Designing a minibinder against a DUF6306 domain protein

An arginine projects from a helix of the target, a DUF6306 domain-containing protein from Rhodospirillales. It offers a charged tip and a long aliphatic stem beside a patch of small alanines.

Target sequence: MDNKKQIGERDDAPTSSSPPCFLHDAEPAYQGYLERAQVLALLDELLEAERAGAKVARTLSADAAGGPAEDALRSLAMDEAHFCAMLARHIKQLEASPSQRTGAFREKVLALEGLDNRLRLLNRGQGWVVRKLQEALPRIADETLHADLADMLSVHETNIRKCDELLRSG

Starting binder, 65 residues: LKGMSKEQQKEAKKTIKKIKNKVEDLEILFKMLKADMGPDAAEILKSHIKSIEKVIEKLEEILKR

The predicted pose of the binder on its target:
Amino acid sequence: MDNKKQIGERDDAPTSSSPPCFLHDAEPAYQGYLERAQVLALLDELLEAERAGAKVARTLSADAAGGPAEDALRSLAMDEAHFCAMLARHIKQLEASPSQRTGAFREKVLALEGLDNRLRLLNRGQGWVVRKLQEALPRIADETLHADLADMLSVHETNIRKCDELLRSG
Amino acid sequence: LKGMSKEQQKEAKKTIKKIKNKVEDLEILFKMLKADMGPDAAEILKSHIKSIEKVIEKLEEILKR
């Protein structure tokens, strides 16, 4: 019977705060870089989400034709399509085949009634992408992929604010 | 204007790689959207993509010299 499993704080945590602490940065927990298979899984997951988002935004833009949301939704759809192309390129450059699947997100959005409800769910989807990117970026070793995903994060943050503005302006 | 240093050659190759990646993204995007374009718009965009590819080929040839 092995009863010596103690995981507690047997290690001597440095109780001395580092003497020149004002030179110390707040350091997030470092978990190491993602392995190739983990990178591919992330990219496919993002690609499937972006594909669904692009299709949703195109449909909502067409439904909003002539209204105040049309141009913003068209621009969002173009951004999502651009990121589909970028994600597919990275998967191909890693010598894998990009997923051809589209998530069920499009049908979930279109089952809602009213543009406001659809925009709220669309924004939740964009928020999910932002959280995935924020979690993944510190773990991306390839500089080109890191830069591309950082750009994707920035654009999604902007597009979330644009959708919030549409919801407020009615 | 004189011969490029090794650092300059490495930076130029890196920049060409970035441009090639952007052209690949543009080609993928074109294939995704071409059914939604009118034939004139699709032809114009395809012509611009090919023109950019030719410029990249010329830059690569220059770096081989």

That arginine is Arg89. On the binder's first helix, Asp25 forms a salt bridge with it, while Asn21, Glu24 and Ile28 lie against it. Binder Leu29 and Met32 cover target Ala81, and Asp36, in the loop leading to the second helix, pairs with target Arg58.

Every structure and effect described here comes from computational prediction, not measurement. Each mutant carries replacements in the binder and is compared with the reference, the best design so far.

1. The E24I+H48E mutant is predicted to bind less strongly than the reference. Glu24 originally rests against target Arg89, while His48, on the second helix, has no stable partner. The mutant cannot be placed reliably on the target. Losing an acid beside the arginine may hurt, but the replacements cannot be judged separately.

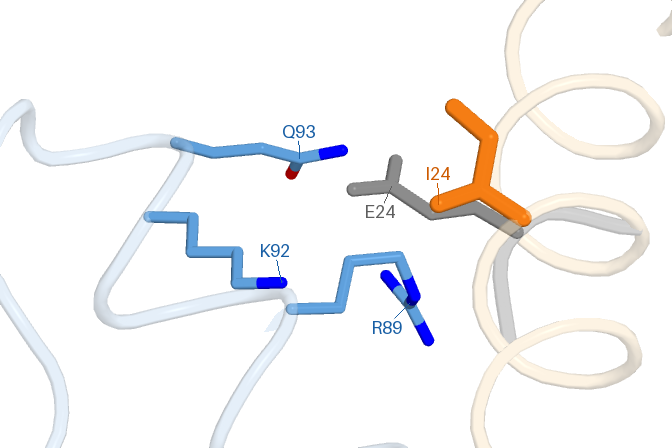
E24I overlaid on the reference pose, with the old side chain gray, the new one orange, and target Arg89, Lys92 and Gln93 blue. These views use one predicted model apiece and draw its polar contacts as dashes; only those that persist from model to model count as bonds in the text.

2. Following A41S+K54R, the binder is expected to hold the target more tightly, and this mutant becomes the reference. Both positions lie on the second helix, where one gains a hydroxyl and the other keeps its positive charge. Neither touches the target consistently before or after, so the contacts do not explain the gain.

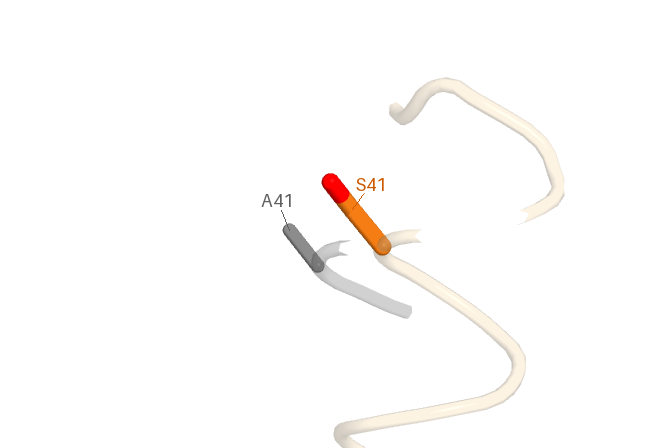
A41S, with no target residue near enough to draw.

3. Next is A42L+E60K. Predicted affinity improves greatly, and both replacements are carried forward. Neither second-helix position engages the target, with old or new side chains. Elsewhere, binder Lys17 gains a hydrogen bond to target Thr144, and Leu29 extends onto target His82 and Ala85, while Asp25 leaves target Met86. The pair may act indirectly by adjusting how the helices sit.

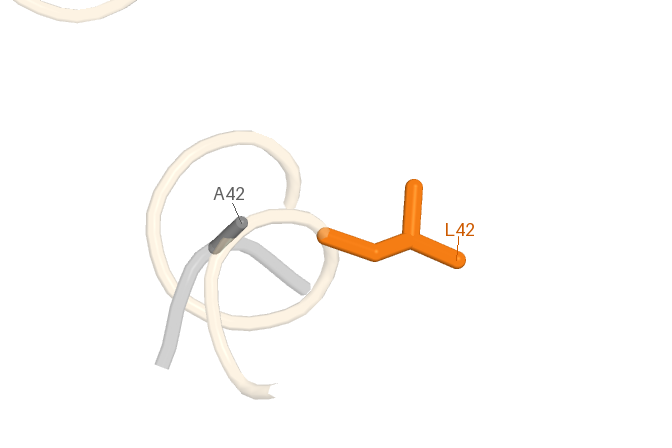
A42L in superimposed binders, with no target residue within drawing range.

4. The E24D+L29F mutant is modelled as binding far less strongly than the reference. Glu24 lies along target Arg89 and hydrogen-bonds to Gln93, whereas the shorter aspartate only grazes Arg89. Leu29 fits against target Ala81, His82 and Ala85, whereas phenylalanine merely brushes Ala81. Binder Ser47 gains a hydrogen bond to His82, apparently too little to offset the poorer fit of the first helix.

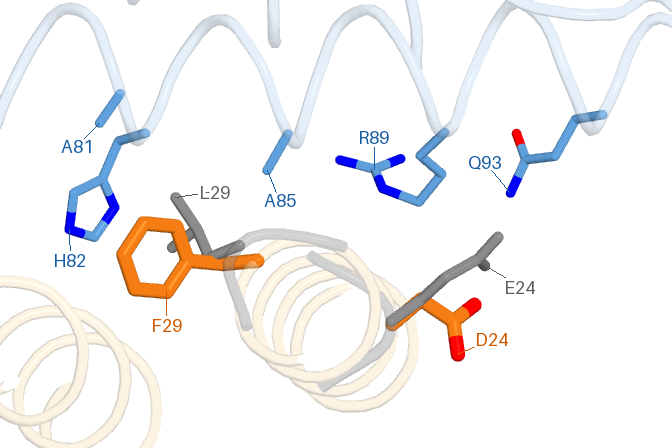
E24D+L29F beside target Ala81, His82, Ala85, Arg89 and Gln93.

5. With I28F+D40W, the binder is predicted to bind less tightly. Ile28 contacts target Ala85, Ala88 and Arg89; phenylalanine exchanges Arg89 for Cys84. On the second helix, Trp40 trades the aspartate's salt bridge with target Arg74 for packing against Arg58, Arg74, Ala77 and Met78. Binder Asn21 and Glu24 also lose hydrogen bonds to Arg89 and Gln93, respectively. The added packing seems not to repay these polar losses.

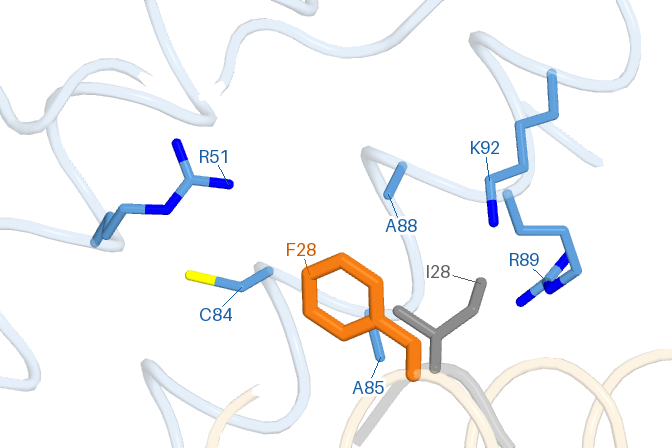
I28F among target Arg51, Cys84, Ala85, Ala88 and Arg89.

6. For I28V+I44N, computed affinity worsens sharply. In the reference, Ile28 covers the target alanines beside Arg89, and Ile44, on the second helix, covers target Met78 and Ala81. No dependable pose emerges for the mutant. Valine shortens one hydrophobic side chain and asparagine makes the other polar, so either could undermine the packing.

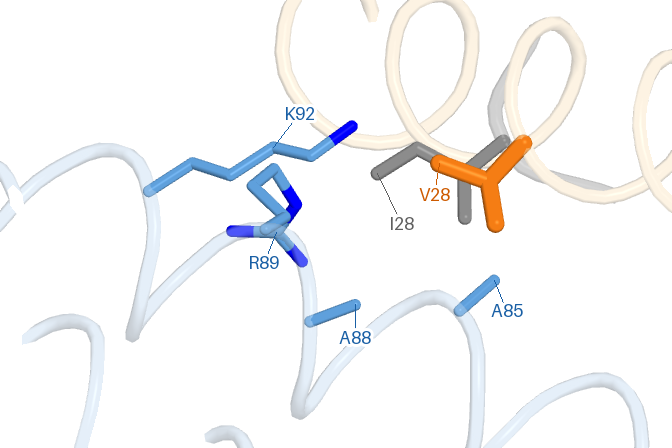
I28V overlaid on the reference pose, near target Ala85, Ala88, Arg89 and Lys92.

7. The I28L+L29T mutant is expected to bind much less strongly than the reference. Leu28 keeps target Ala88 and Arg89 but leaves Ala85 for Lys92. The smaller, polar Thr29 retains only a glancing contact with Ala85. Binder Lys17 loses target Thr144 and Ile44 loses target Met78, although Ser47 gains a hydrogen bond to target His82. The alanine patch probably needs side chains with the right shape and reach.

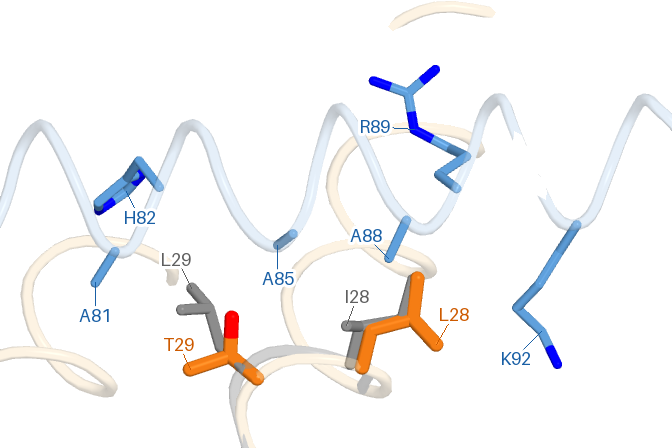
I28L+L29T with target Ala81, His82, Ala85, Ala88, Arg89 and Lys92.

8. Following S41A+E43K, the binder is predicted to bind far less tightly. Glu43, on the second helix, forms a salt bridge with target Arg74 in the reference, so lysine would bring like charges together. S41A simply restores the starting residue at a position without steady contacts. Charge reversal is the likelier cause, though it is not isolated and the mutant's placement is uncertain.

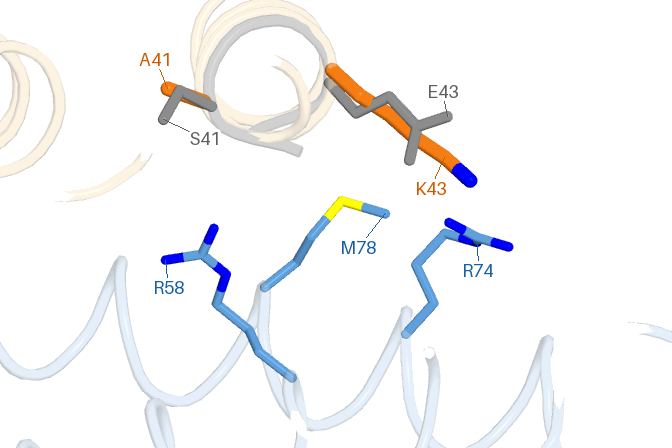
S41A+E43K overlaid on the reference pose, with target Arg58, Arg74 and Met78.

9. Next is E24R+D25N. Modelled affinity falls steeply. Both original acids lie against target Arg89, with Asp25 supplying the salt bridge and Glu24 also bonding to target Gln93. The mutant has no trustworthy pose to inspect, but making one acid positive and the other neutral plausibly removes the attraction to the arginine.

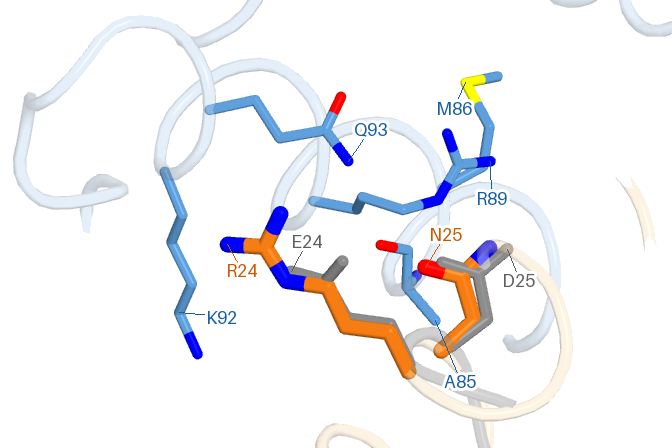
E24R+D25N overlaid on the reference pose, around target Ala85, Met86, Arg89, Lys92 and Gln93.

10. The M37D+S41F mutant is predicted to bind about as strongly as the reference, which stays in place. Met37, in the loop, only skims target Arg58 and Ala81, and aspartate makes no lasting contact there. Position 41 stays clear of the target as serine or phenylalanine. Such peripheral sites appear to tolerate large changes in chemistry.

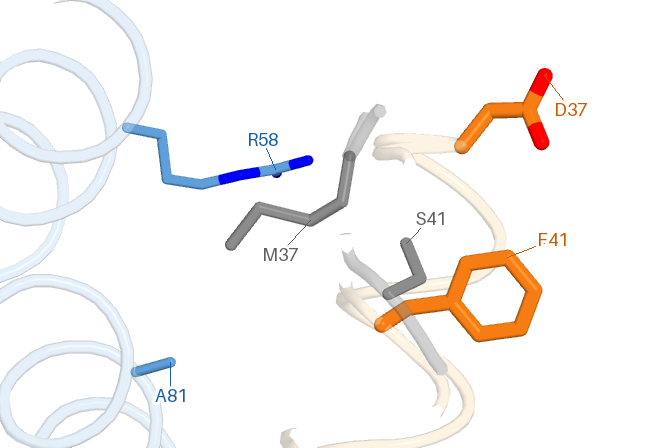
M37D+S41F with target Arg58 and Ala81.

11. With D36Q+S47H, the binder is expected to hold the target much less tightly. In the reference, loop residue Asp36 pairs with target Lys55, and Ser47, on the second helix, lightly touches target Met78 and His82. Glutamine removes the charge, and histidine may crowd its neighbours. Either could matter, but the mutant's docking is too uncertain to tell.

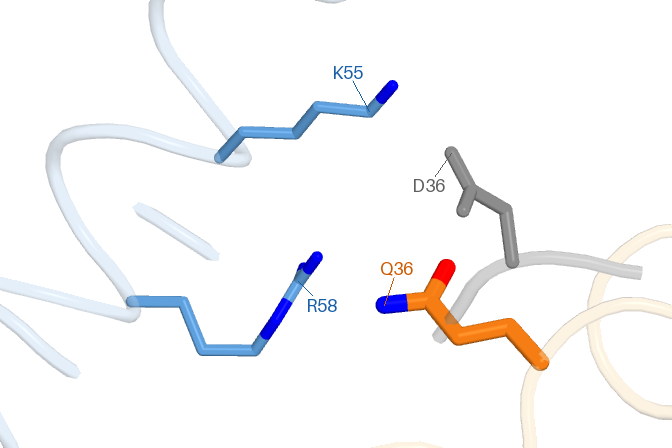
D36Q near target Lys55 and Arg58.

12. For N21G+D36H, predicted affinity worsens greatly. Asn21 lies against target Arg89, makes a backbone hydrogen bond with it and also bonds to target Gln93. Glycine removes that side chain and tends to destabilize helices, while histidine lacks the negative charge that pairs Asp36 with target Lys55. Without a reliable bound structure, both explanations remain possible.

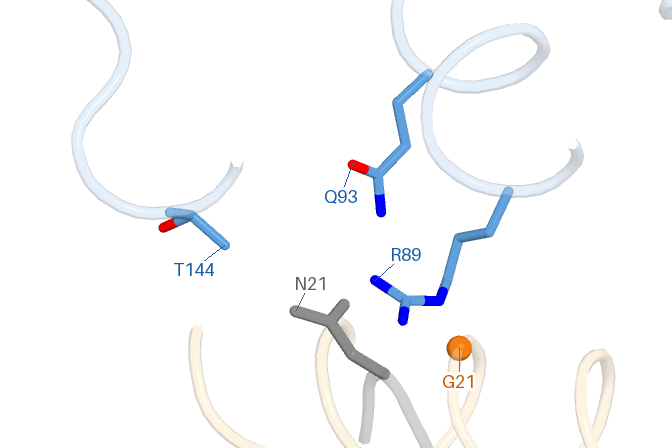
N21G beside target Arg89, Gln93 and Thr144.

13. The M32F+H48Y mutant is computed to bind far less strongly than the reference. Met32 lies across target Ala81 and Cys84, but phenylalanine meets Arg51 instead. Tyr48 stays against target His82 without the hydrogen bond that His48 makes in this reference. Binder Asn21 loses target Gln93 and Leu29 loses target Ala85, though Asp25 regains target Met86. Flexible methionine may suit this surface better than a rigid ring.

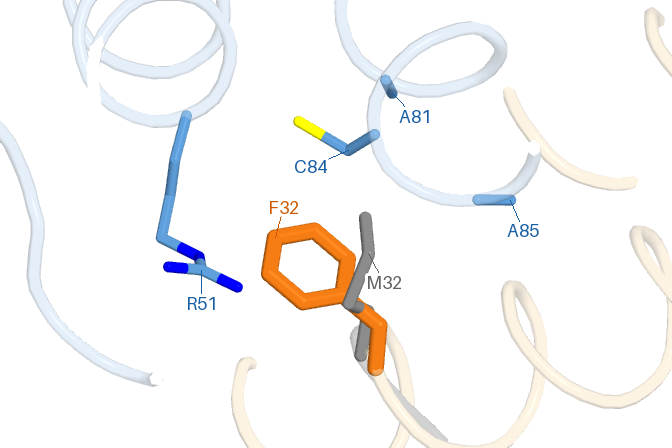
M32F with target Arg51, Ala81, Cys84 and Ala85.

14. Following Q8K+M37A, the binder is predicted to bind more tightly, making this mutant the reference. Position 8, early in the first helix, has no stable target contact either way. Ala37 gives up methionine's faint contacts with target Arg58 and Ala81, and binder Asp25 settles against target Met86. Trimming the loop residue might ease the fit, but Lys8 could also contribute.

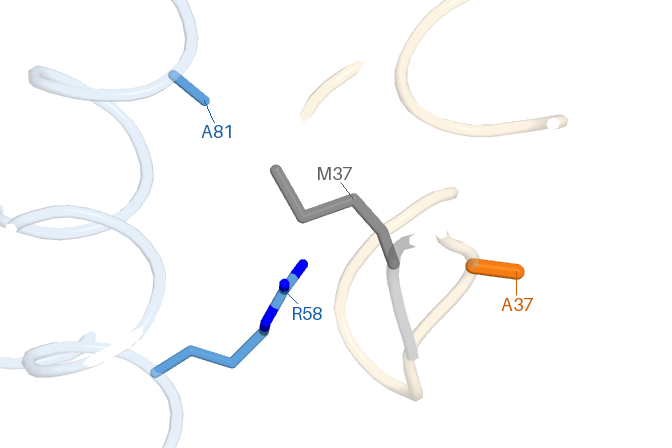
M37A near target Arg58 and Ala81.

15. Next is L29F+H48R. Expected affinity drops sharply. Leu29 now rests on target Ala81 and Ala85, whereas phenylalanine contacts Met78, Ala81 and His82. Arg48 keeps histidine's contact with His82 and adds a salt bridge to target Asp79. However, the binder shifts: its Asp25 leaves Ala85, Ile28 leaves Ala88, and Glu43 loses its bridge to Arg74. The new contacts seem to come at the expense of the wider fit.

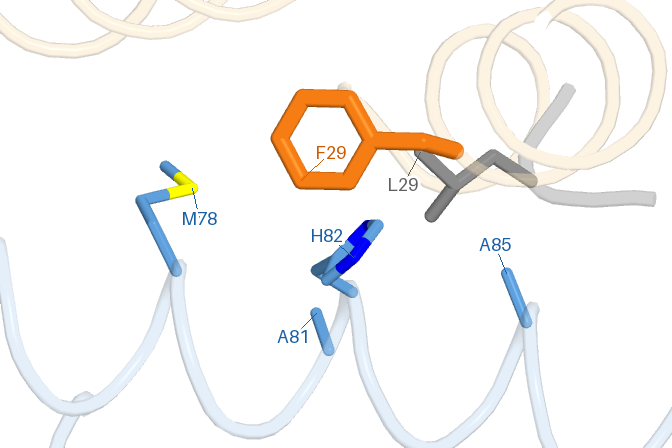
L29F among target Met78, Ala81, His82 and Ala85.

16. The K18R+P39D mutant is predicted to bind about as strongly as the reference and is not carried forward. Arg18 preserves a positive charge on the first helix, and Asp39 replaces a rigid loop proline. Neither position engages the target before or after, consistent with the lack of effect.

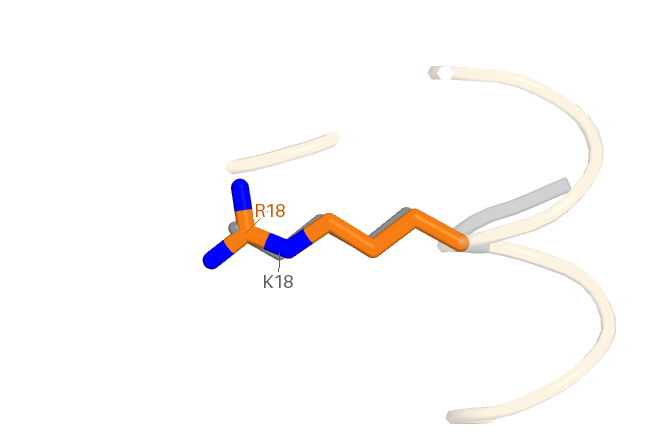
K18R, with no target residue close enough to show.

The best design overall is mutant 14, carrying Q8K+M37A+A41S+A42L+K54R+E60K. It is predicted to bind far more strongly than the start, with a confidently modelled interface.

Final sequence: LKGMSKEKQKEAKKTIKKIKNKVEDLEILFKMLKADAGPDSLEILKSHIKSIERVIEKLKEILKR

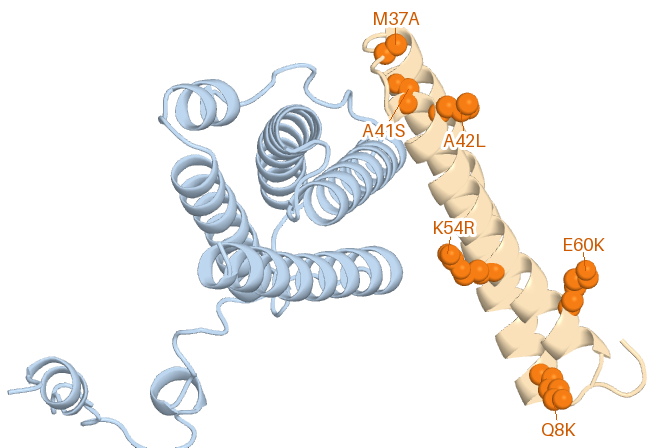
The final complex, with the target pale blue, the binder pale orange and side chains that differ from the start as orange spheres.

Against this target, the predictions favor an aliphatic centre bordered by acidic and polar residues. Binder Ile28, Leu29, Met32 and Ile44 cover target Met78, Ala81, Cys84, Ala85 and Ala88. Around target Arg89, the favored arrangement is an acidic Asp25, a long acidic Glu24 and a hydrogen-bonding Asn21. Binder Asp36 pairs with target Lys55 and Arg58, and Glu43 with target Arg74. Binder His48 against target His82, and Lys17 bonded to target Thr144, complete the interface.

The predictions disfavor aromatic rings, shorter side chains or polar groups in the hydrophobic centre, as well as neutralizing or reversing the contacting acids. Because replacements come in pairs, these individual preferences remain inferences. Every retained replacement lies at a position with little or no target contact, so the predictions favor preserving the contacting side chains and varying the positions around them.